# A helical minibinder against a Coprothermobacter chemotaxis protein

The target, a chemotaxis protein from Coprothermobacter or one domain of it: MRYITYDLGERVYASELLSVKEIVLKEELRSIPGAQPWLLGVMALRGQLLPVIDLGFRLQGRPSQGDKVLVLDSERPVGFLVDDVRNIEDVGELKPLPLELPDNVKRFLVGSFFHGGDIVLVLDLKKVLTEQELSEVTAP

The starting binder, 63 residues long: SMSLPEKKAEAFRLHKELAEIDNDTASRLFGSLKELVESDSDEAADRLIARFEREIRRARAAQ

In silico complex, binder last:
Amino acid sequence: MRYITYDLGERVYASELLSVKEIVLKEELRSIPGAQPWLLGVMALRGQLLPVIDLGFRLQGRPSQGDKVLVLDSERPVGFLVDDVRNIEDVGELKPLPLELPDNVKRFLVGSFFHGGDIVLVLDLKKVLTEQELSEVTAP
Amino acid sequence: SMSLPEKKAEAFRLHKELAEIDNDTASRLFGSLKELVESDSDEAADRLIARFEREIRRARAAQ
Repeated sequence: MRYITYDLGERVYASELLSVKEIVLKEELRSIPGAQPWLLGVMALRGQLLPVIDLGFRLQGRPSQGDKVLVLDSERPVGFLVDDVRNIEDVGELKPLPLELPDNVKRFLVGSFFHGGDIVLVLDLKKVLTEQELSEVTAP
Repeated sequence: SMSLPEKKAEAFRLHKELAEIDNDTASRLFGSLKELVESDSDEAADRLIARFEREIRRARAAQ
């Protein structure tokens, strides 16, 4: 399976390359009054509006640092702000998650692998928002 | 004609296509895709699209 790797805080995460439609730079965001802290706002992307999720905040309560946005490959696209994008990796079988991870992080993870002596946590971007949350952020 | 944002999206699509048939080449060229994300150069986007199209044709011909 092919994965795109990226940074959030002090840890490296990965997601399936095919789940990512594209990577864009964070542009000027229009804030949404009353929105949850993990919803940074909306930006324009090729004439469409893209909701941008603060992935660091959603996972760790720590705002993402940087300007790279992973656009979810979906009929209802959303963007995930990360600290930086690293590379693509071809990984065979994923290993189990470490037992000492917080439950709020584990709910989005599907496994792990080693790269360069470091553990990489595999995050399913489709799990980051509930169906209710996705409907709310992509509503007309 | 495609705008620069549209060309960047096309380059990413072609990179994913190349990765399906020649992962080693796609991995080596991912750095160029990352550079394009940050670029304002329409010409650089055109060159990378053309490069990915050539690599896809080459990889398919080798199958």

The site lay mainly on the target's strands, around Lys21 to Leu25 and Val85 to Asp90, where nonpolar side chains mingled with charged ones. Target Arg2, Leu17, Leu18, Arg46 and Lys68 also faced the binder, which approached with its first two helices.

All structures and binding changes described here were predicted by computer, and none was measured. Each mutant was made from, and compared with, the best design so far, called the incumbent.

## Helix 2 and its neighbors on the target strands

Binder Asn23, which rested against target Arg2, was mutated to His. The predicted outcome, relative to the starting design, was a wash. The binder adopted a different pose, with His23 touching target Leu25 and hydrogen bonding to target Glu27, and the mutation was set aside.

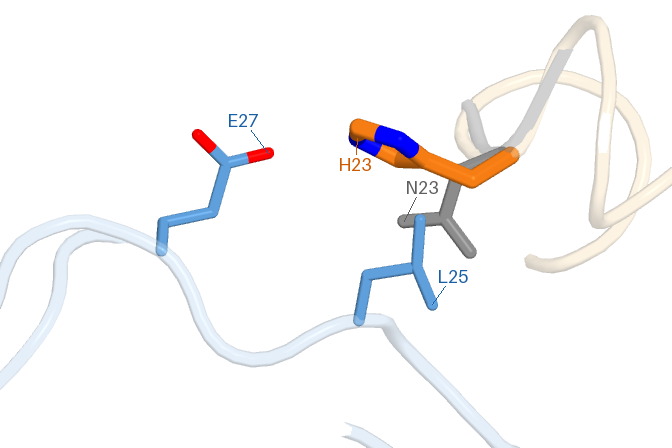
Asn23 to His near target Leu25 and Glu27, with the old binder laid onto the new pose, the old side chain gray, the new one orange and target residues blue. Here and below, any dashes link polar atoms that lie close in one sampled model; only those that persist from model to model count as bonds in the text.

Binder Asn23, still beside target Arg2, was next mutated to Ile. With Ile in place, the target was predicted to be engaged better, and this mutant became the incumbent. Ile23 kept the contact with target Arg2 and reached target Ile88, probably giving it a suitable nonpolar partner. Binder His15 also met target Ile88, and binder Phe30 met target Arg86. Binder Lys16 lost its salt bridge to target Asp73, and binder Lys34 its hydrogen bond to the target Arg86 backbone.

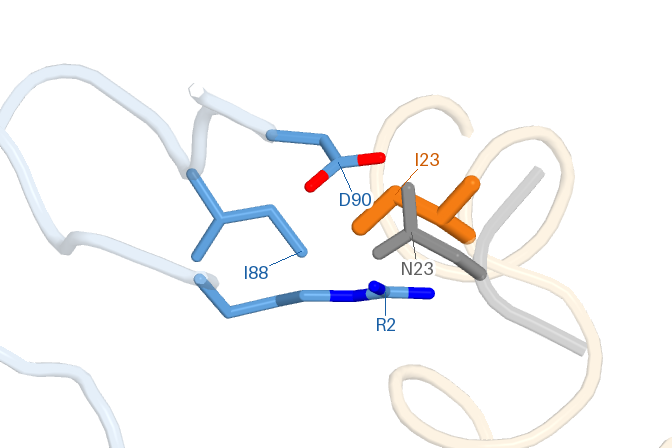
Asn23 to Ile, with target Arg2, Ile88 and Asp90.

Binder Val37, seated on target Ile23, Val24 and Leu25, was mutated to Glu. The mutant was dropped, as its modelled binding was far worse. Glu37 only grazed those residues, and binder Glu38 no longer lay against target Lys68. A carboxylate is costly to remove from water, and this nonpolar patch presumably offered nothing in return.

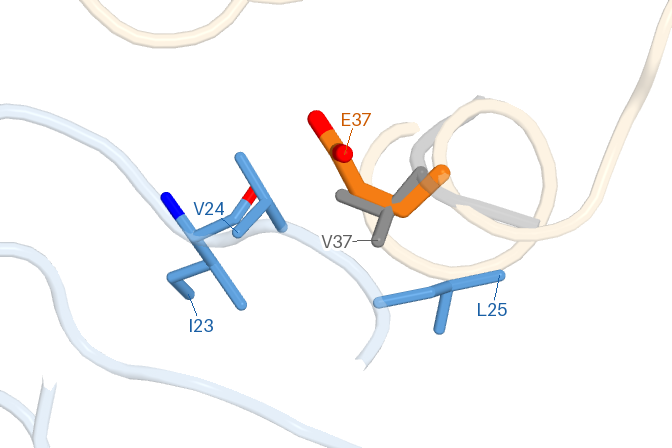
Val37 to Glu, with target Ile23, Val24 and Leu25.

One binder mutant combined Glu6 to Trp, Phe12 to Tyr, Ile23 to Arg and Lys34 to Gln. On the target, the old residues had touched, respectively, Arg46, the stretch from Val20 to Ile23, Arg2 and Ile88, and the Val85 backbone. Binding was expected to fall steeply. No reliable pose emerged, and no single mutation could be blamed.

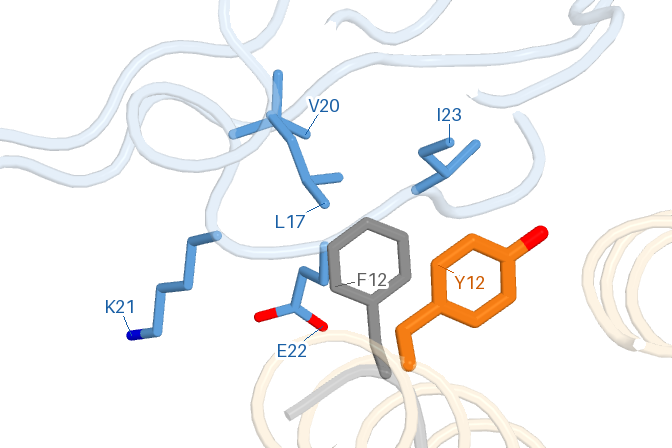
Phe12 to Tyr, with target Leu17 and Val20 to Ile23.

Binder Glu38, which formed a salt bridge with target Lys68, was mutated to Leu. The computed outcome against the incumbent was a large loss. Leu38 settled on target Leu25, while binder Val37 lost its contact with target Ile23. The new nonpolar contact apparently could not replace the charge pair.

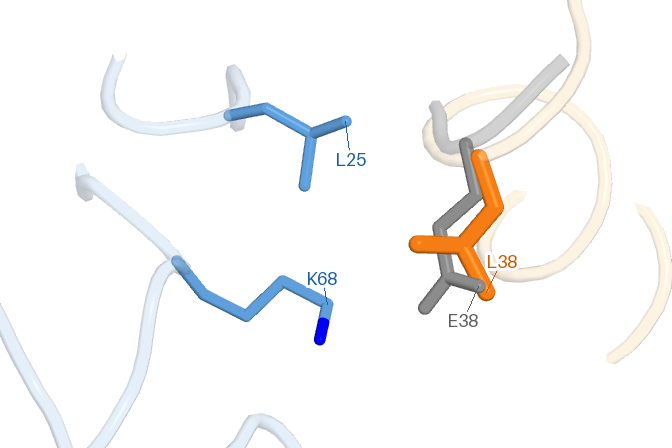
Glu38 to Leu, with target Leu25 and Lys68.

## Helix 1 and the adjoining face of helix 2

Glu6 to Lys, Lys16 to Arg, Ile23 to Val and Ala26 to Ile entered the binder together. Glu6 had touched target Arg46, and Lys16 had lain on target Leu17 while hydrogen bonding to the target Val20 backbone. Binder Ile23 had contacted target Arg2 and Ile88, the latter also brushed by binder Ala26. With these mutations, predicted engagement was far worse than the incumbent's. The binder could not be placed with confidence, leaving the cause unresolved.

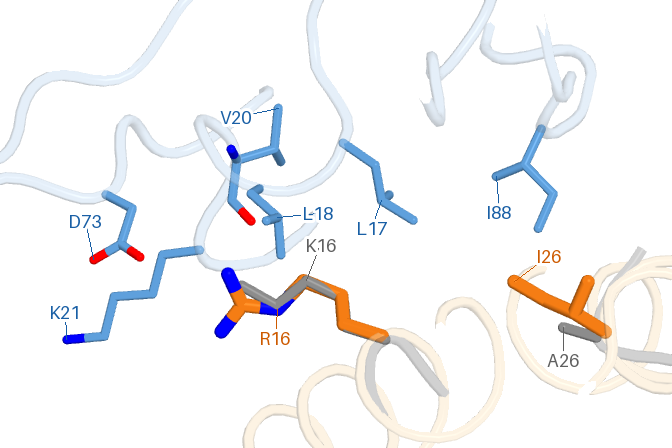
Lys16 to Arg and Ala26 to Ile, laid onto the earlier pose, with target Leu17, Val20, Asp73 and Ile88.

Another binder mutant carried Lys16 to Arg, Ala19 to Asp, Ile23 to Trp and Val37 to Trp. The Ala19 backbone had hydrogen bonded to target Arg2, and the other positions had the contacts already described. This mutant was discarded, with much weaker predicted binding. Two tryptophans may have crowded the interface, but there was no dependable pose to show it.

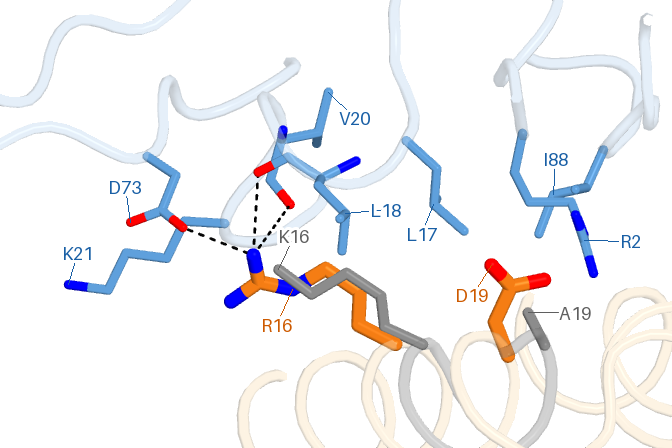
Lys16 to Arg and Ala19 to Asp, with target Arg2, Leu17, Val20 and Asp73.

Binder Phe12, which spanned target Val20 to Ile23, was mutated to Val. The model expected binding to fall sharply and found no convincing arrangement for the complex. Valine is also nonpolar, so the likely deficit was the reach and broad surface of the ring.

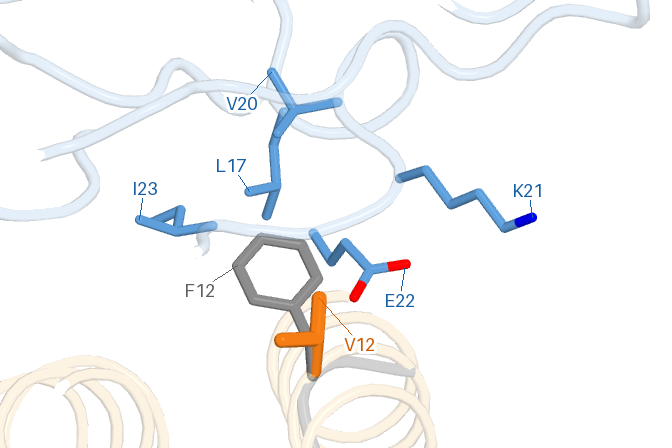
Phe12 to Val, laid onto the earlier pose, with target Leu17 and Val20 to Ile23.

Binder Ala9, in light contact with target Glu22 and Arg46, was mutated to Glu. The predicted outcome was a draw, and the incumbent stayed. Glu9 formed salt bridges with target Lys21 and Arg46 but also approached target Glu22, whose like charge may have cancelled the benefit.

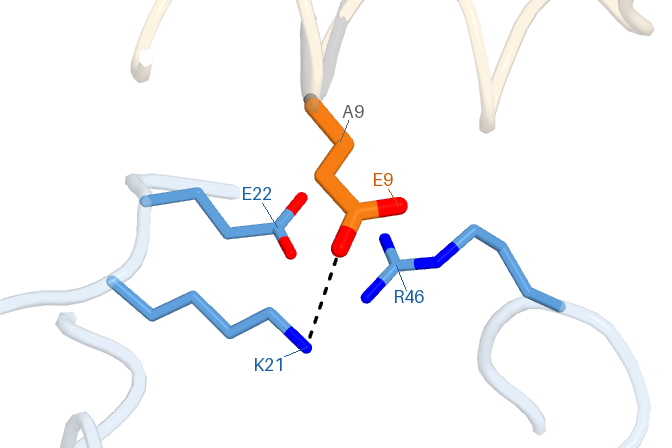
Ala9 to Glu, with target Lys21, Glu22 and Arg46.

Binder Lys16, which contacted target Leu17 and the target Val20 backbone, was mutated to Met. With Met in place, modelled engagement was far poorer, and the pose was uncertain. Methionine has a similarly flexible chain but no amino group, which suggested that lysine's charged, hydrogen-bonding tip mattered.

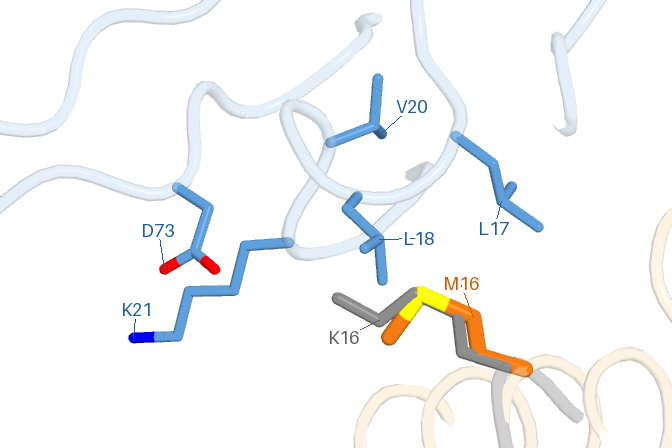
Lys16 to Met, with target Leu17, Leu18, Val20 and Asp73.

## The middle of helix 2

Ala26 to Tyr, Ser27 to Leu, Phe30 to Tyr and Lys34 to Phe were combined in the binder. Ala26 had skimmed target Ile88, and Ser27 target Asn87 and Ile88. Phe30 had covered target Ile4 and Val85 to Ile88, and Lys34 had hydrogen bonded to the target Val85 backbone. The mutant was rejected, its computed binding far worse. Added bulk may have obstructed the strand, although no trustworthy pose was available to locate the fault.

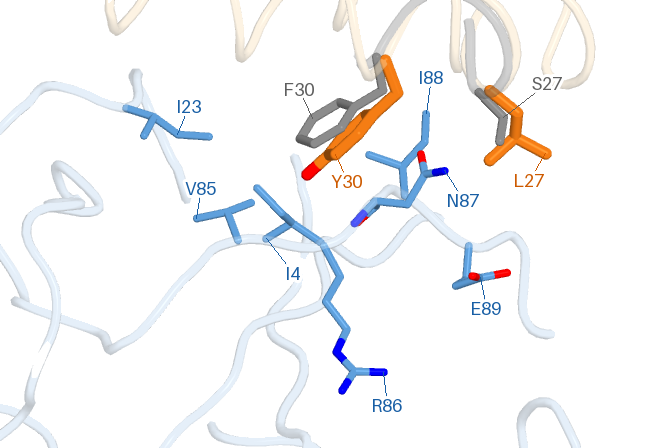
Phe30 to Tyr and Ser27 to Leu, laid onto the earlier pose, with target Ile4 and Val85 to Glu89.

Binder Leu33, which had no lasting target contact, was mutated to Ile. Binding was expected to rise, and the mutant became the incumbent. Ile33 itself only brushed target Ile23, but binder Phe30 now reached that residue, and binder Lys34 regained its hydrogen bond to the target Arg86 backbone. The benefit was probably indirect, through better seating of these neighbors.

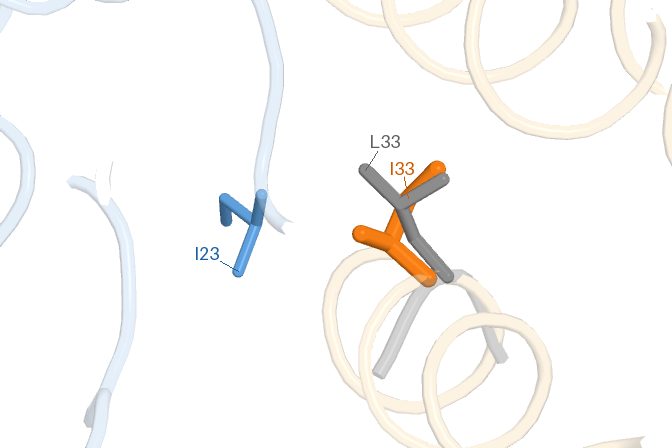
Leu33 to Ile, with target Ile23.

## Around target Arg2 and the Ile88 strand

Binder Glu20, which scarcely reached target Arg2, was mutated to Met. The predicted outcome against the incumbent was a gain, and Met20 was carried forward. It lay against target Arg2 and Leu18, while binder Lys16 also met target Leu18 and binder Ser27 hydrogen bonded to target Asn87. A flexible nonpolar chain plausibly suited both the leucine and the hydrocarbon portion of the arginine.

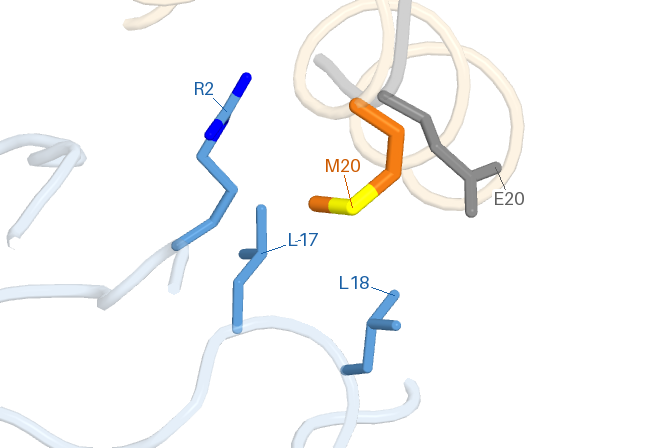
Glu20 to Met, with target Arg2, Leu17 and Leu18.

Binder Lys34, hydrogen bonded to the target Arg86 backbone, was mutated to Arg. With Arg in place, the target was predicted to be engaged about equally well, so the incumbent stood. Arg34 formed a salt bridge with target Asp84 and bonded to the target Val85 backbone, apparently an even exchange of polar contacts.

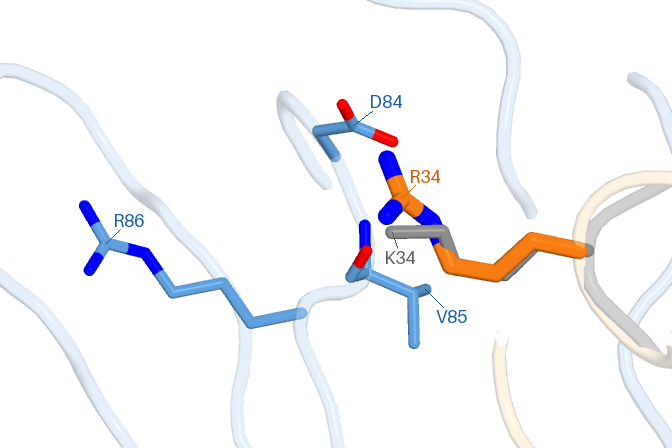
Lys34 to Arg, with target Asp84, Val85 and Arg86.

Binder Ile23, by now touching target Arg2, Ile88 and Asp90, was mutated to Phe. The mutant showed neither gain nor loss in modelled binding and was not kept. The ring added target Glu89, while binder Ser27 traded its hydrogen bond to target Asn87 for contact with target Ile88. The position seemed to accept a larger nonpolar group without profiting from it.

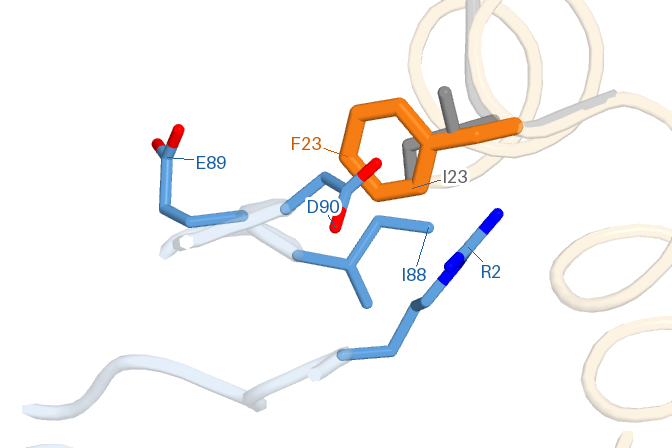
Ile23 to Phe, with target Arg2, Ile88, Glu89 and Asp90.

Binder Lys16, lying on target Leu17 and Leu18 and bonded to the target Val20 backbone, was mutated to Tyr. The model expected binding to fall a long way and gave no secure pose. Like methionine, the ring probably could not reproduce the interaction made by lysine's amino group.

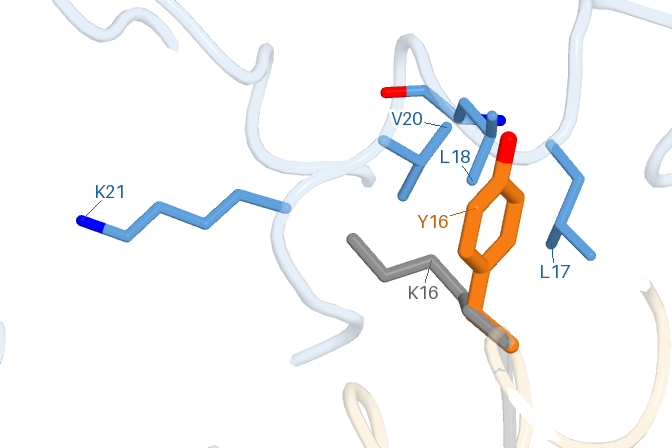
Lys16 to Tyr, laid onto the earlier pose, with target Leu17, Leu18, Val20 and Lys21.

His15 to Leu, Lys34 to Arg, Glu35 to Ala and Asp46 to Glu were made together in the binder. His15 had touched target Ile88 and Lys34 the target Arg86 backbone, whereas Glu35 in helix 2 and Asp46 in helix 3 had no persistent target contact. The computed outcome was a gain over the incumbent, and all four mutations were kept.

Leu15 stayed on target Ile88, Arg34 only grazed target Val85 and Arg86, and Ala35 and Glu46 found no stable partner on the target. Binder Ile23 reached target Glu89 and binder Ser27 hydrogen bonded to the target Ile88 backbone, although binder Phe30 left target Ile23. Leucine may have been a better nonpolar match for target Ile88, but its effect was never isolated, and Arg34 alone had been neutral.

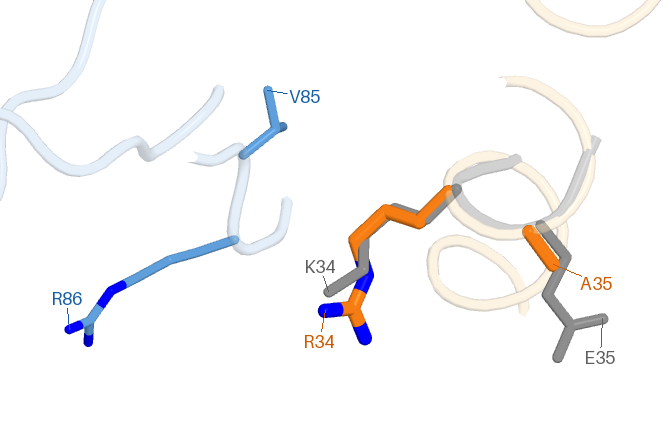
Lys34 to Arg and Glu35 to Ala, with target Val85 and Arg86.

## The whole interface

That mutant was the best design overall: SMSLPEKKAEAFRLLKELAMIDIDTASRLFGSIRALVESDSDEAAERLIARFEREIRRARAAQ

It carried His15 to Leu, Glu20 to Met, Asn23 to Ile, Leu33 to Ile, Lys34 to Arg, Glu35 to Ala and Asp46 to Glu. Its interface was modelled with confidence, and its predicted binding was far better than that of the starting design.

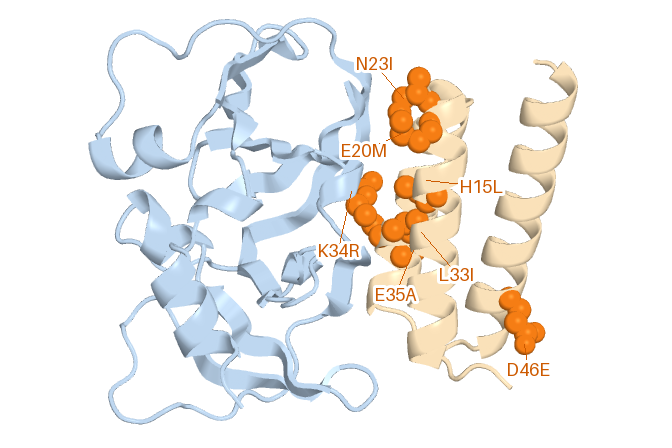
The final complex, with the target pale blue, the binder pale orange and side chains that differ from the start as orange spheres.

The predictions favored a binder with nonpolar side chains along the target's strands: Phe12 over target Val20 to Ile23, Phe30 over target Ile4 and Val85 to Ile88, and Val37 on target Ile23 to Leu25. Of these, Phe30 was never tested alone. They also favored Ile or Phe at binder position 23 beside target Ile88, Met at position 20 beside target Arg2 and Leu18, and Ile in a supporting role at position 33.

The preferred polar anchors were binder Lys16, bonded to the target Val20 backbone, and binder Glu38, paired with target Lys68. The predictions argued against replacing either with a hydrophobic residue, shrinking binder Phe12 or putting an acid at binder position 37. They gave no reward for extra salt bridges from binder positions 9 and 34, and usually disfavored changing several contact residues at once.